# A minibinder against a Geotalea uraniireducens plasmid stabilization protein

The starting design was a 66-residue minibinder modelled on a plasmid stabilization system protein from Geotalea uraniireducens. All structures and effects on binding described here are computed predictions, not measurements.

Target sequence: MNKSMKIRFFPSAEAELQDAVNYFNSQCEGLGFEFAAEIQRTIERIISNPEAWTKLSVYCHRCRTKRFPHAVIYYIENNLLFVVSIMHMKREPNSWRTYLPPHKQ

Starting design: MEEELKAFLSEFPPSVVEEALKELKKLSRRRKRRNARFLFLYIPILVTREARKRGFNYTAEFTYKN

The binder's C-terminal segment lay along a target strand, with the backbones of A60, F62, Y64 and N66 hydrogen-bonded to target F9, I7, M5 and K3. Its third helix set L41, Y42 and I45 against a largely hydrophobic target surface including F9, L17, V21, F33 and I43. Nearer the N-terminus, binder L24 and L27 rested on target F33.

## Round 1: L41P+Y64L

Predicted affinity fell sharply with L41P+Y64L. Binder L41 had packed on target Q40 and I43 and made a backbone hydrogen bond to Q40. Proline, which has no amide hydrogen, lost that bond and the I43 contact. Leucine at 64 kept the strand pairing but lacked the tyrosine's hydrogen bonds to target Q40 and E44. Either loss could have contributed, and the starting design remained the current lead.

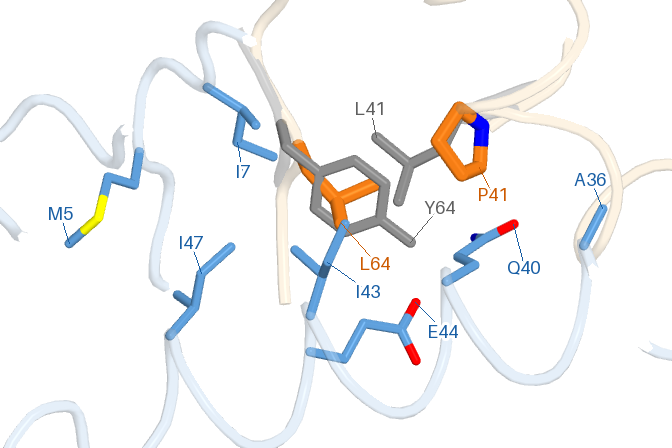
Y64L and L41P near target I7, Q40, I43 and E44, with old side chains gray, new ones orange and target residues blue. Throughout, dashed lines are the polar contacts of just the one model drawn; the discussion ignores those that don't recur across predictions.

## Round 2: L27H+F38K

L27H+F38K increased predicted affinity and became the current lead. Histidine in this binder loop packed on target F33, as leucine had. F38 had rested on target A37, whereas lysine only grazed the area. Binder R30 also gained a salt bridge to target E29. Polar residues may suit these loop sites, but neither mutation was tested alone.

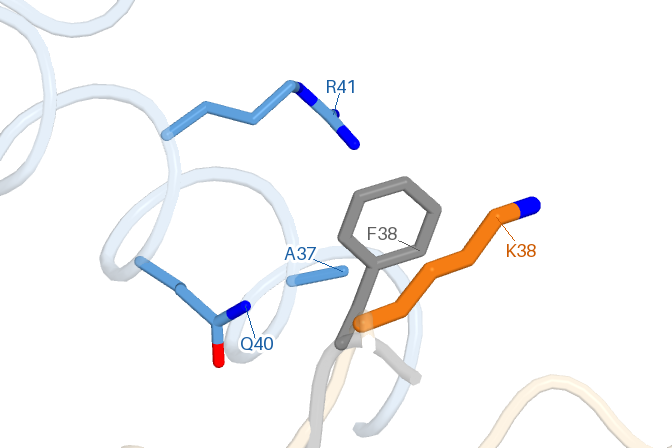
F38K beside target A37, Q40 and R41.

## Round 3: R52L+F62L

With R52L+F62L, predicted affinity decreased, so the pair was dropped. Leucine at 52, in the third helix, could not replace the salt bridge to target E14. At 62, the backbone stayed paired with target I7, but the ring's packing on I7 and F9 disappeared, probably because leucine is smaller.

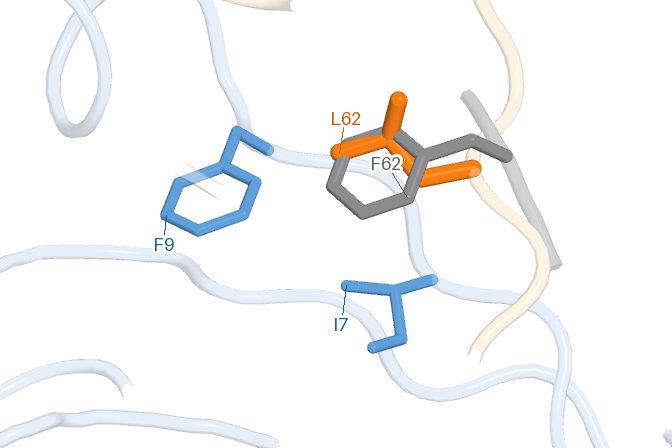
F62L next to target I7 and F9.

## Round 4: E61R+N66D

Predicted affinity fell for E61R+N66D, and the current lead stood. On the binder strand, E61 had formed salt bridges with target K6 and R8, which arginine, sharing their charge, could not do. Aspartate at the C-terminus kept the pairing with target K3 but lost N66's hydrogen bonds to S48 and the E44 backbone. Both mutations plausibly put charges where the target disfavors them.

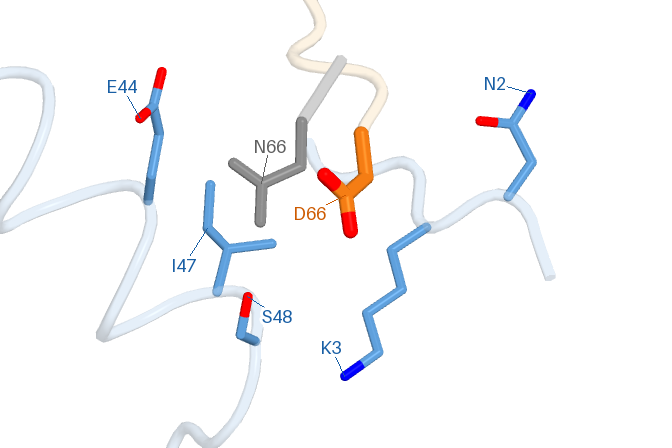
N66D among target K3, E44, I47 and S48.

## Round 5: L46D+R52L

L46D+R52L brought a large decrease in predicted affinity and was discarded. No reliable pose emerged, so new contacts could not be read. In the current lead, binder L46 only brushed target Q18, while R52 paired with E14. Losing that salt bridge while adding an acid to the same helix may have been costly.

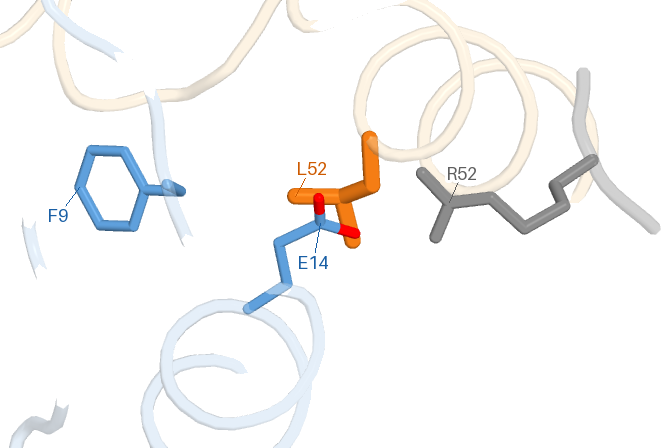
R52L near target F9 and E14, with the variant laid onto the earlier design's pose.

## Round 6: R34K+L39Q

Predicted affinity rose with R34K+L39Q, which became the current lead, retaining L27H+F38K. Neither arginine nor lysine at binder position 34 held a steady contact. Loop residue L39 had packed on target A36 and A37 and bonded through its backbone to Q40; glutamine instead hydrogen-bonded to the backbone of target F33. Binder K38 gained a backbone bond to Q40, and H27 added contacts with target N25 and E29. The loop may have settled more favorably, though the credit belongs to the pair.

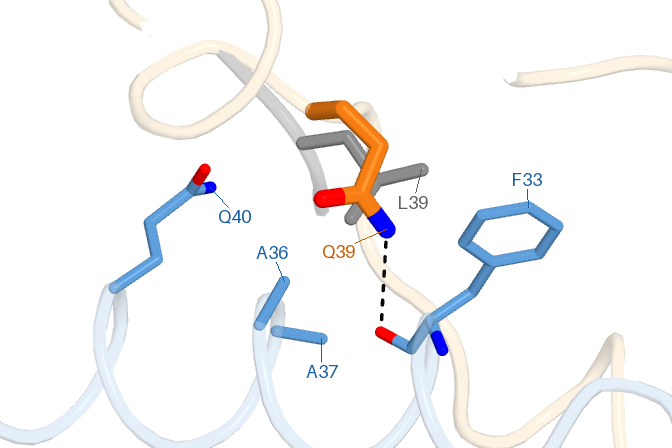
L39Q beside target F33, A36, A37 and Q40.

## Round 7: L41P+Y64L

Applied to the updated lead, L41P+Y64L again made predicted affinity fall steeply and was rejected. This time the complex could not be modelled with confidence. Binder L41 had been packing on target F9, I39, Q40 and I43, and both it and Y64 had hydrogen-bonded to Q40. Weakening both holds on that target helix is a likely explanation.

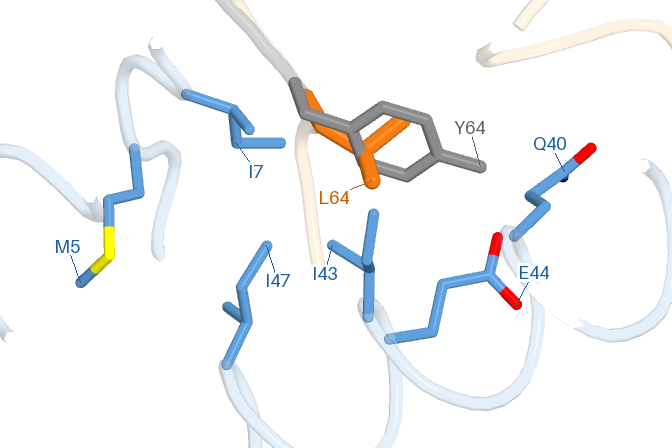
Y64L with target I7, Q40, E44 and I47.

## Round 8: S28G+A36K

S28G+A36K left predicted affinity essentially unchanged and was not adopted. Serine and glycine at binder position 28 both lay at the fringe of target E29. Lysine at 36 reached target F33, where alanine had made no lasting contact, without evident benefit. Both loop positions appeared tolerant.

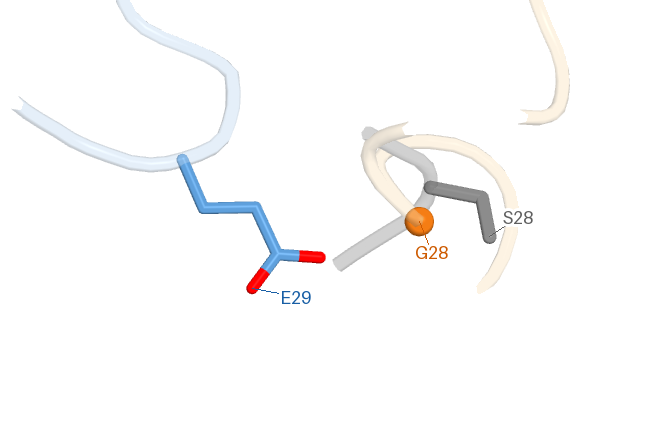
S28G near target E29.

## Round 9: L46I+E61V

A decrease in predicted affinity followed L46I+E61V, leaving the current lead in place. Isoleucine at 46 skimmed target Q18, as leucine had. Valine at 61 still touched target R8 but had no charge to pair with it or K6. As in round 4, the lost salt bridges were a plausible cause, although binder Y42 also lost its hydrogen bond to target Q18.

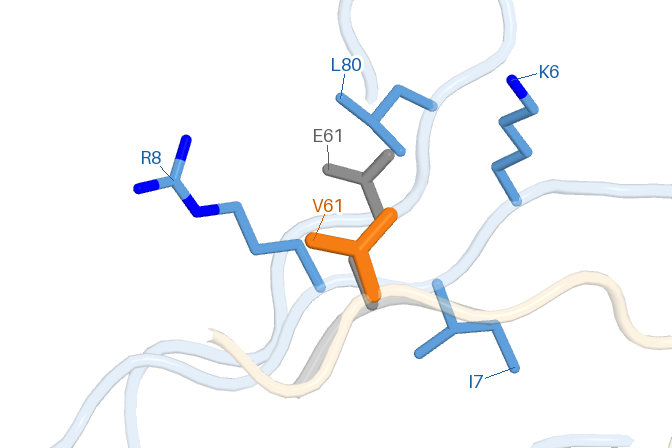
E61V beside target K6, I7, R8 and L80.

## Round 10: A60V+Y64L

Predicted affinity decreased greatly with A60V+Y64L, and neither was kept. Valine, just before the binder strand, preserved the backbone bond to target F9 and added packing on it, but binder I45 lost contact with target E14. Leucine at 64 retained contact with target I7 and reached I43, while giving up Q40, E44 and I47. Hydrophobic contact alone apparently could not replace the tyrosine's reach and hydroxyl.

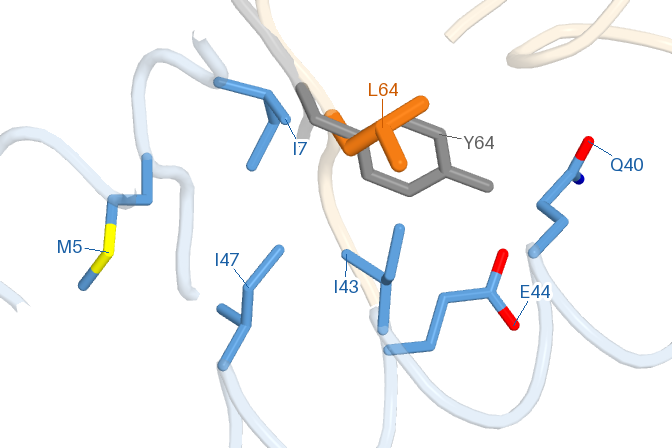
Y64L amid target I7, Q40, I43, E44 and I47.

## Round 11: L41P+A60V

For L41P+A60V, predicted affinity fell a long way, and the current lead held. There was no trustworthy pose to inspect. Proline would remove the backbone donor that binder L41 offered target Q40, while valine would add bulk where A60 sat against target E14. The lost donor fitted all the L41P results, but that mutation never appeared alone.

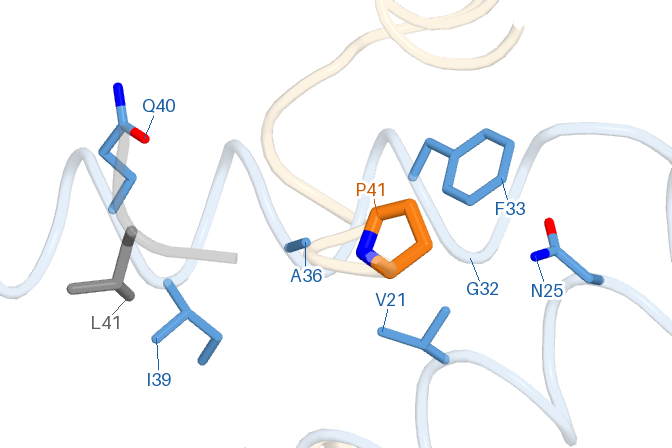
L41P near target F33, A36, I39 and Q40, with the variant laid onto the earlier design's pose.

## Round 12: S28G+Y64L

S28G+Y64L decreased predicted affinity and was set aside. Glycine at 28 remained peripheral, now just reaching target F33. Leucine at 64 again lacked the hydrogen bonds to target Q40 and E44, and binder F62 lost its packing on target I7. Since S28G had been tolerated in round 8, Y64L was the likelier cause.

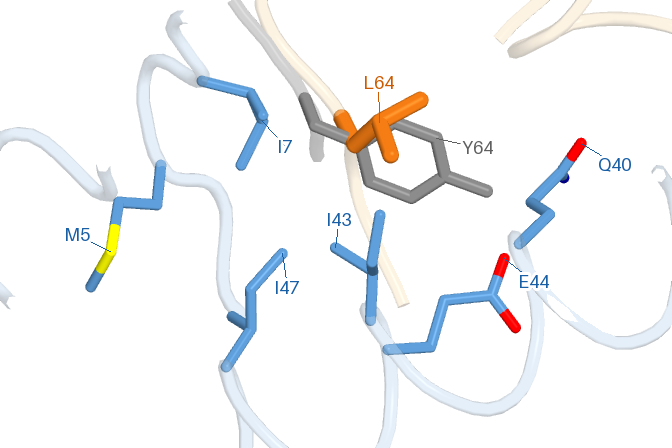
Y64L against target I7, Q40, I43 and E44.

## Round 13: S28G+A60V

Predicted affinity fell with S28G+A60V, so the current lead was retained. Glycine made only glancing contact with target G30 and F33. Valine packed on target F9 and E14, and binder I45 lost its E14 contact, as in round 10. The branched side chain may have crowded a space that alanine fitted.

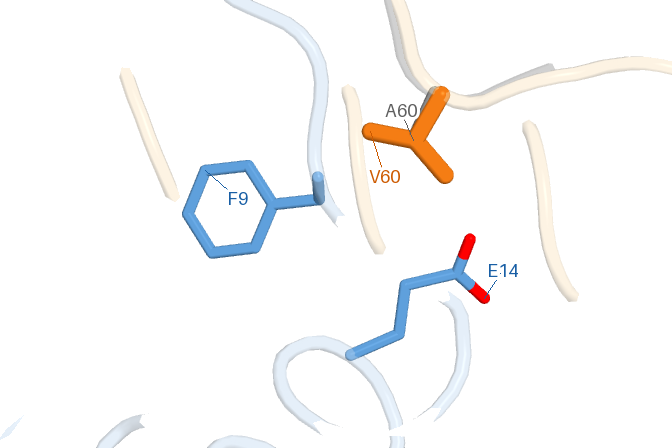
A60V beside target F9 and E14.

## Round 14: R49Y+A60W

R49Y+A60W caused a large fall in predicted affinity and was not carried forward. The variant's placement was too uncertain to assign contacts. Binder R49 had lain against target Q18, and A60 against E14. Tryptophan would probably overfill the alanine's site, though the tyrosine may also have contributed.

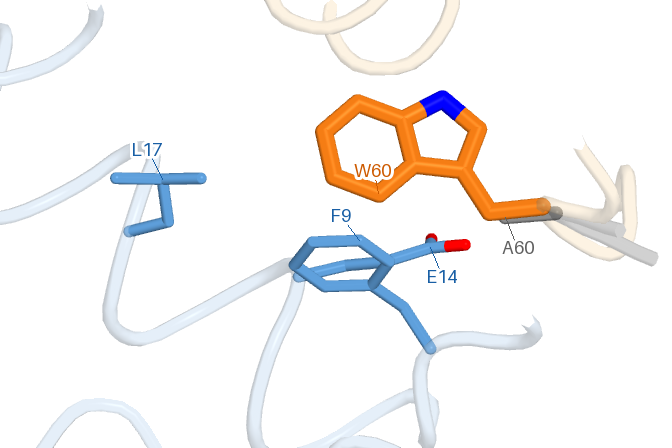
A60W with target F9, E14 and L17.

## Round 15: L46I+R49Q

Predicted affinity held about steady with L46I+R49Q, and the current lead stayed. Position 46 still hardly reached target Q18. Glutamine at 49 kept the arginine's packing on Q18 and added a hydrogen bond to the backbone of target E14, suggesting that this helix position did not need a positive charge. The tolerance of L46I here also pointed to E61V as the liability in round 9.

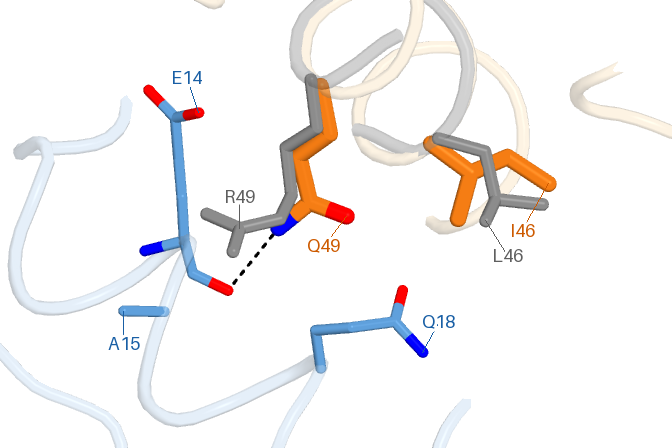
R49Q and L46I near target E14, A15 and Q18.

## Round 16: L46M+A60K

With L46M+A60K, predicted affinity decreased, and the pair was abandoned. Methionine at 46 remained marginal to target Q18. Lysine at 60 lost the backbone bond to target F9 and the packing on E14, and only brushed I7. Despite its complementary charge, it made no salt bridge with E14, perhaps because it was too long to fit.

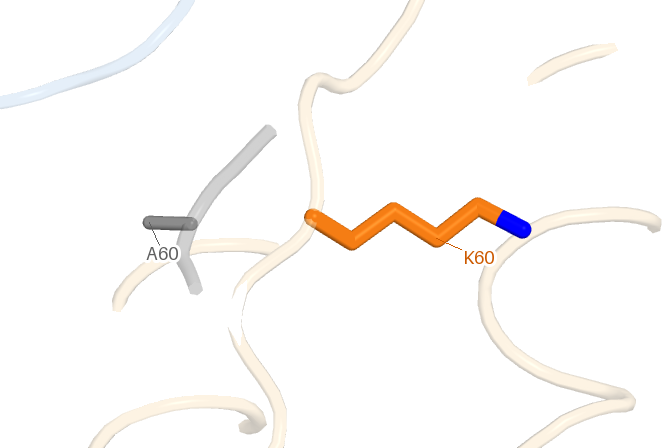
A60K, with the old binder laid onto the new pose and no target residue close enough to be drawn.

## Round 17: A60E+K65M

Predicted affinity fell heavily for A60E+K65M, which was also dropped. Glutamate at 60 lost the backbone bond to target F9 and brought a negative charge close to E14. Methionine on the binder strand kept K65's contact with target S4 and added N2. Repulsion on top of extra bulk at 60 was the more likely cause.

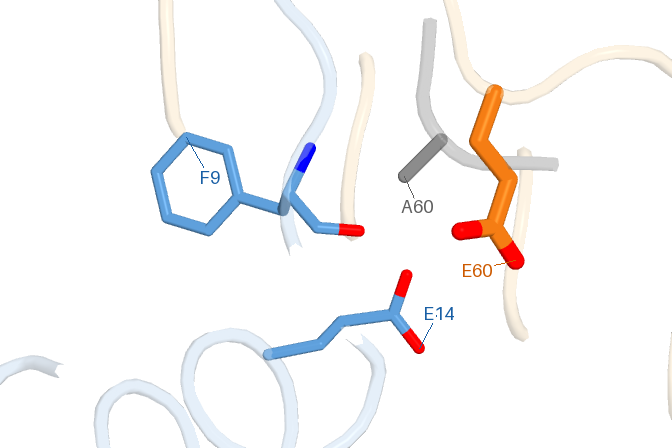
A60E next to target F9 and E14.

## The final design

The best design was the lead from round 6, carrying L27H+R34K+F38K+L39Q. Its predicted affinity was far higher than the starting design's, and its interface was modelled with confidence.

Final sequence: MEEELKAFLSEFPPSVVEEALKELKKHSRRRKRKNARKQFLYIPILVTREARKRGFNYTAEFTYKN

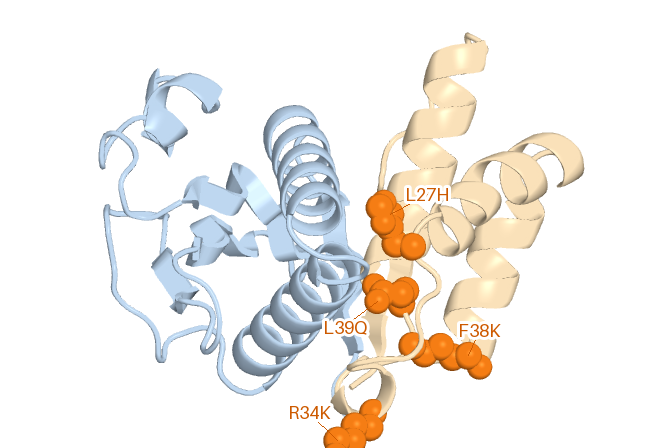
The whole final complex, with the target pale blue, the binder pale orange and side chains that differ from the start as orange spheres.

## What this target wants

Mutations came in pairs, so preferences at single positions are inferences. The predictions favor a binder strand paired with the target from K3 to F9. Along it, they favor a small alanine at 60, an acid at 61 facing target K6 and R8, phenylalanine at 62 over target I7 and F9, tyrosine at 64 bonding to target Q40 and E44, and a neutral amide at 66.

In the third helix, they favor leucine at 41 with its backbone free to bond to target Q40, and arginine at 52 opposite target E14. Binder Y42 and I45 covered the hydrophobic surface but were never varied. The gains came from the loop near target E29 and F33, where the predictions favor H27 with K38, and K34 with Q39. Conservative changes at 46 and 49 appeared tolerated, as did those tried at 28 and 36.

The predictions argue against proline at 41, anything bulkier than alanine at 60, leucine in place of the aromatics at 62 and 64, removing the charges at 52 and 61, and placing an acid near target E14.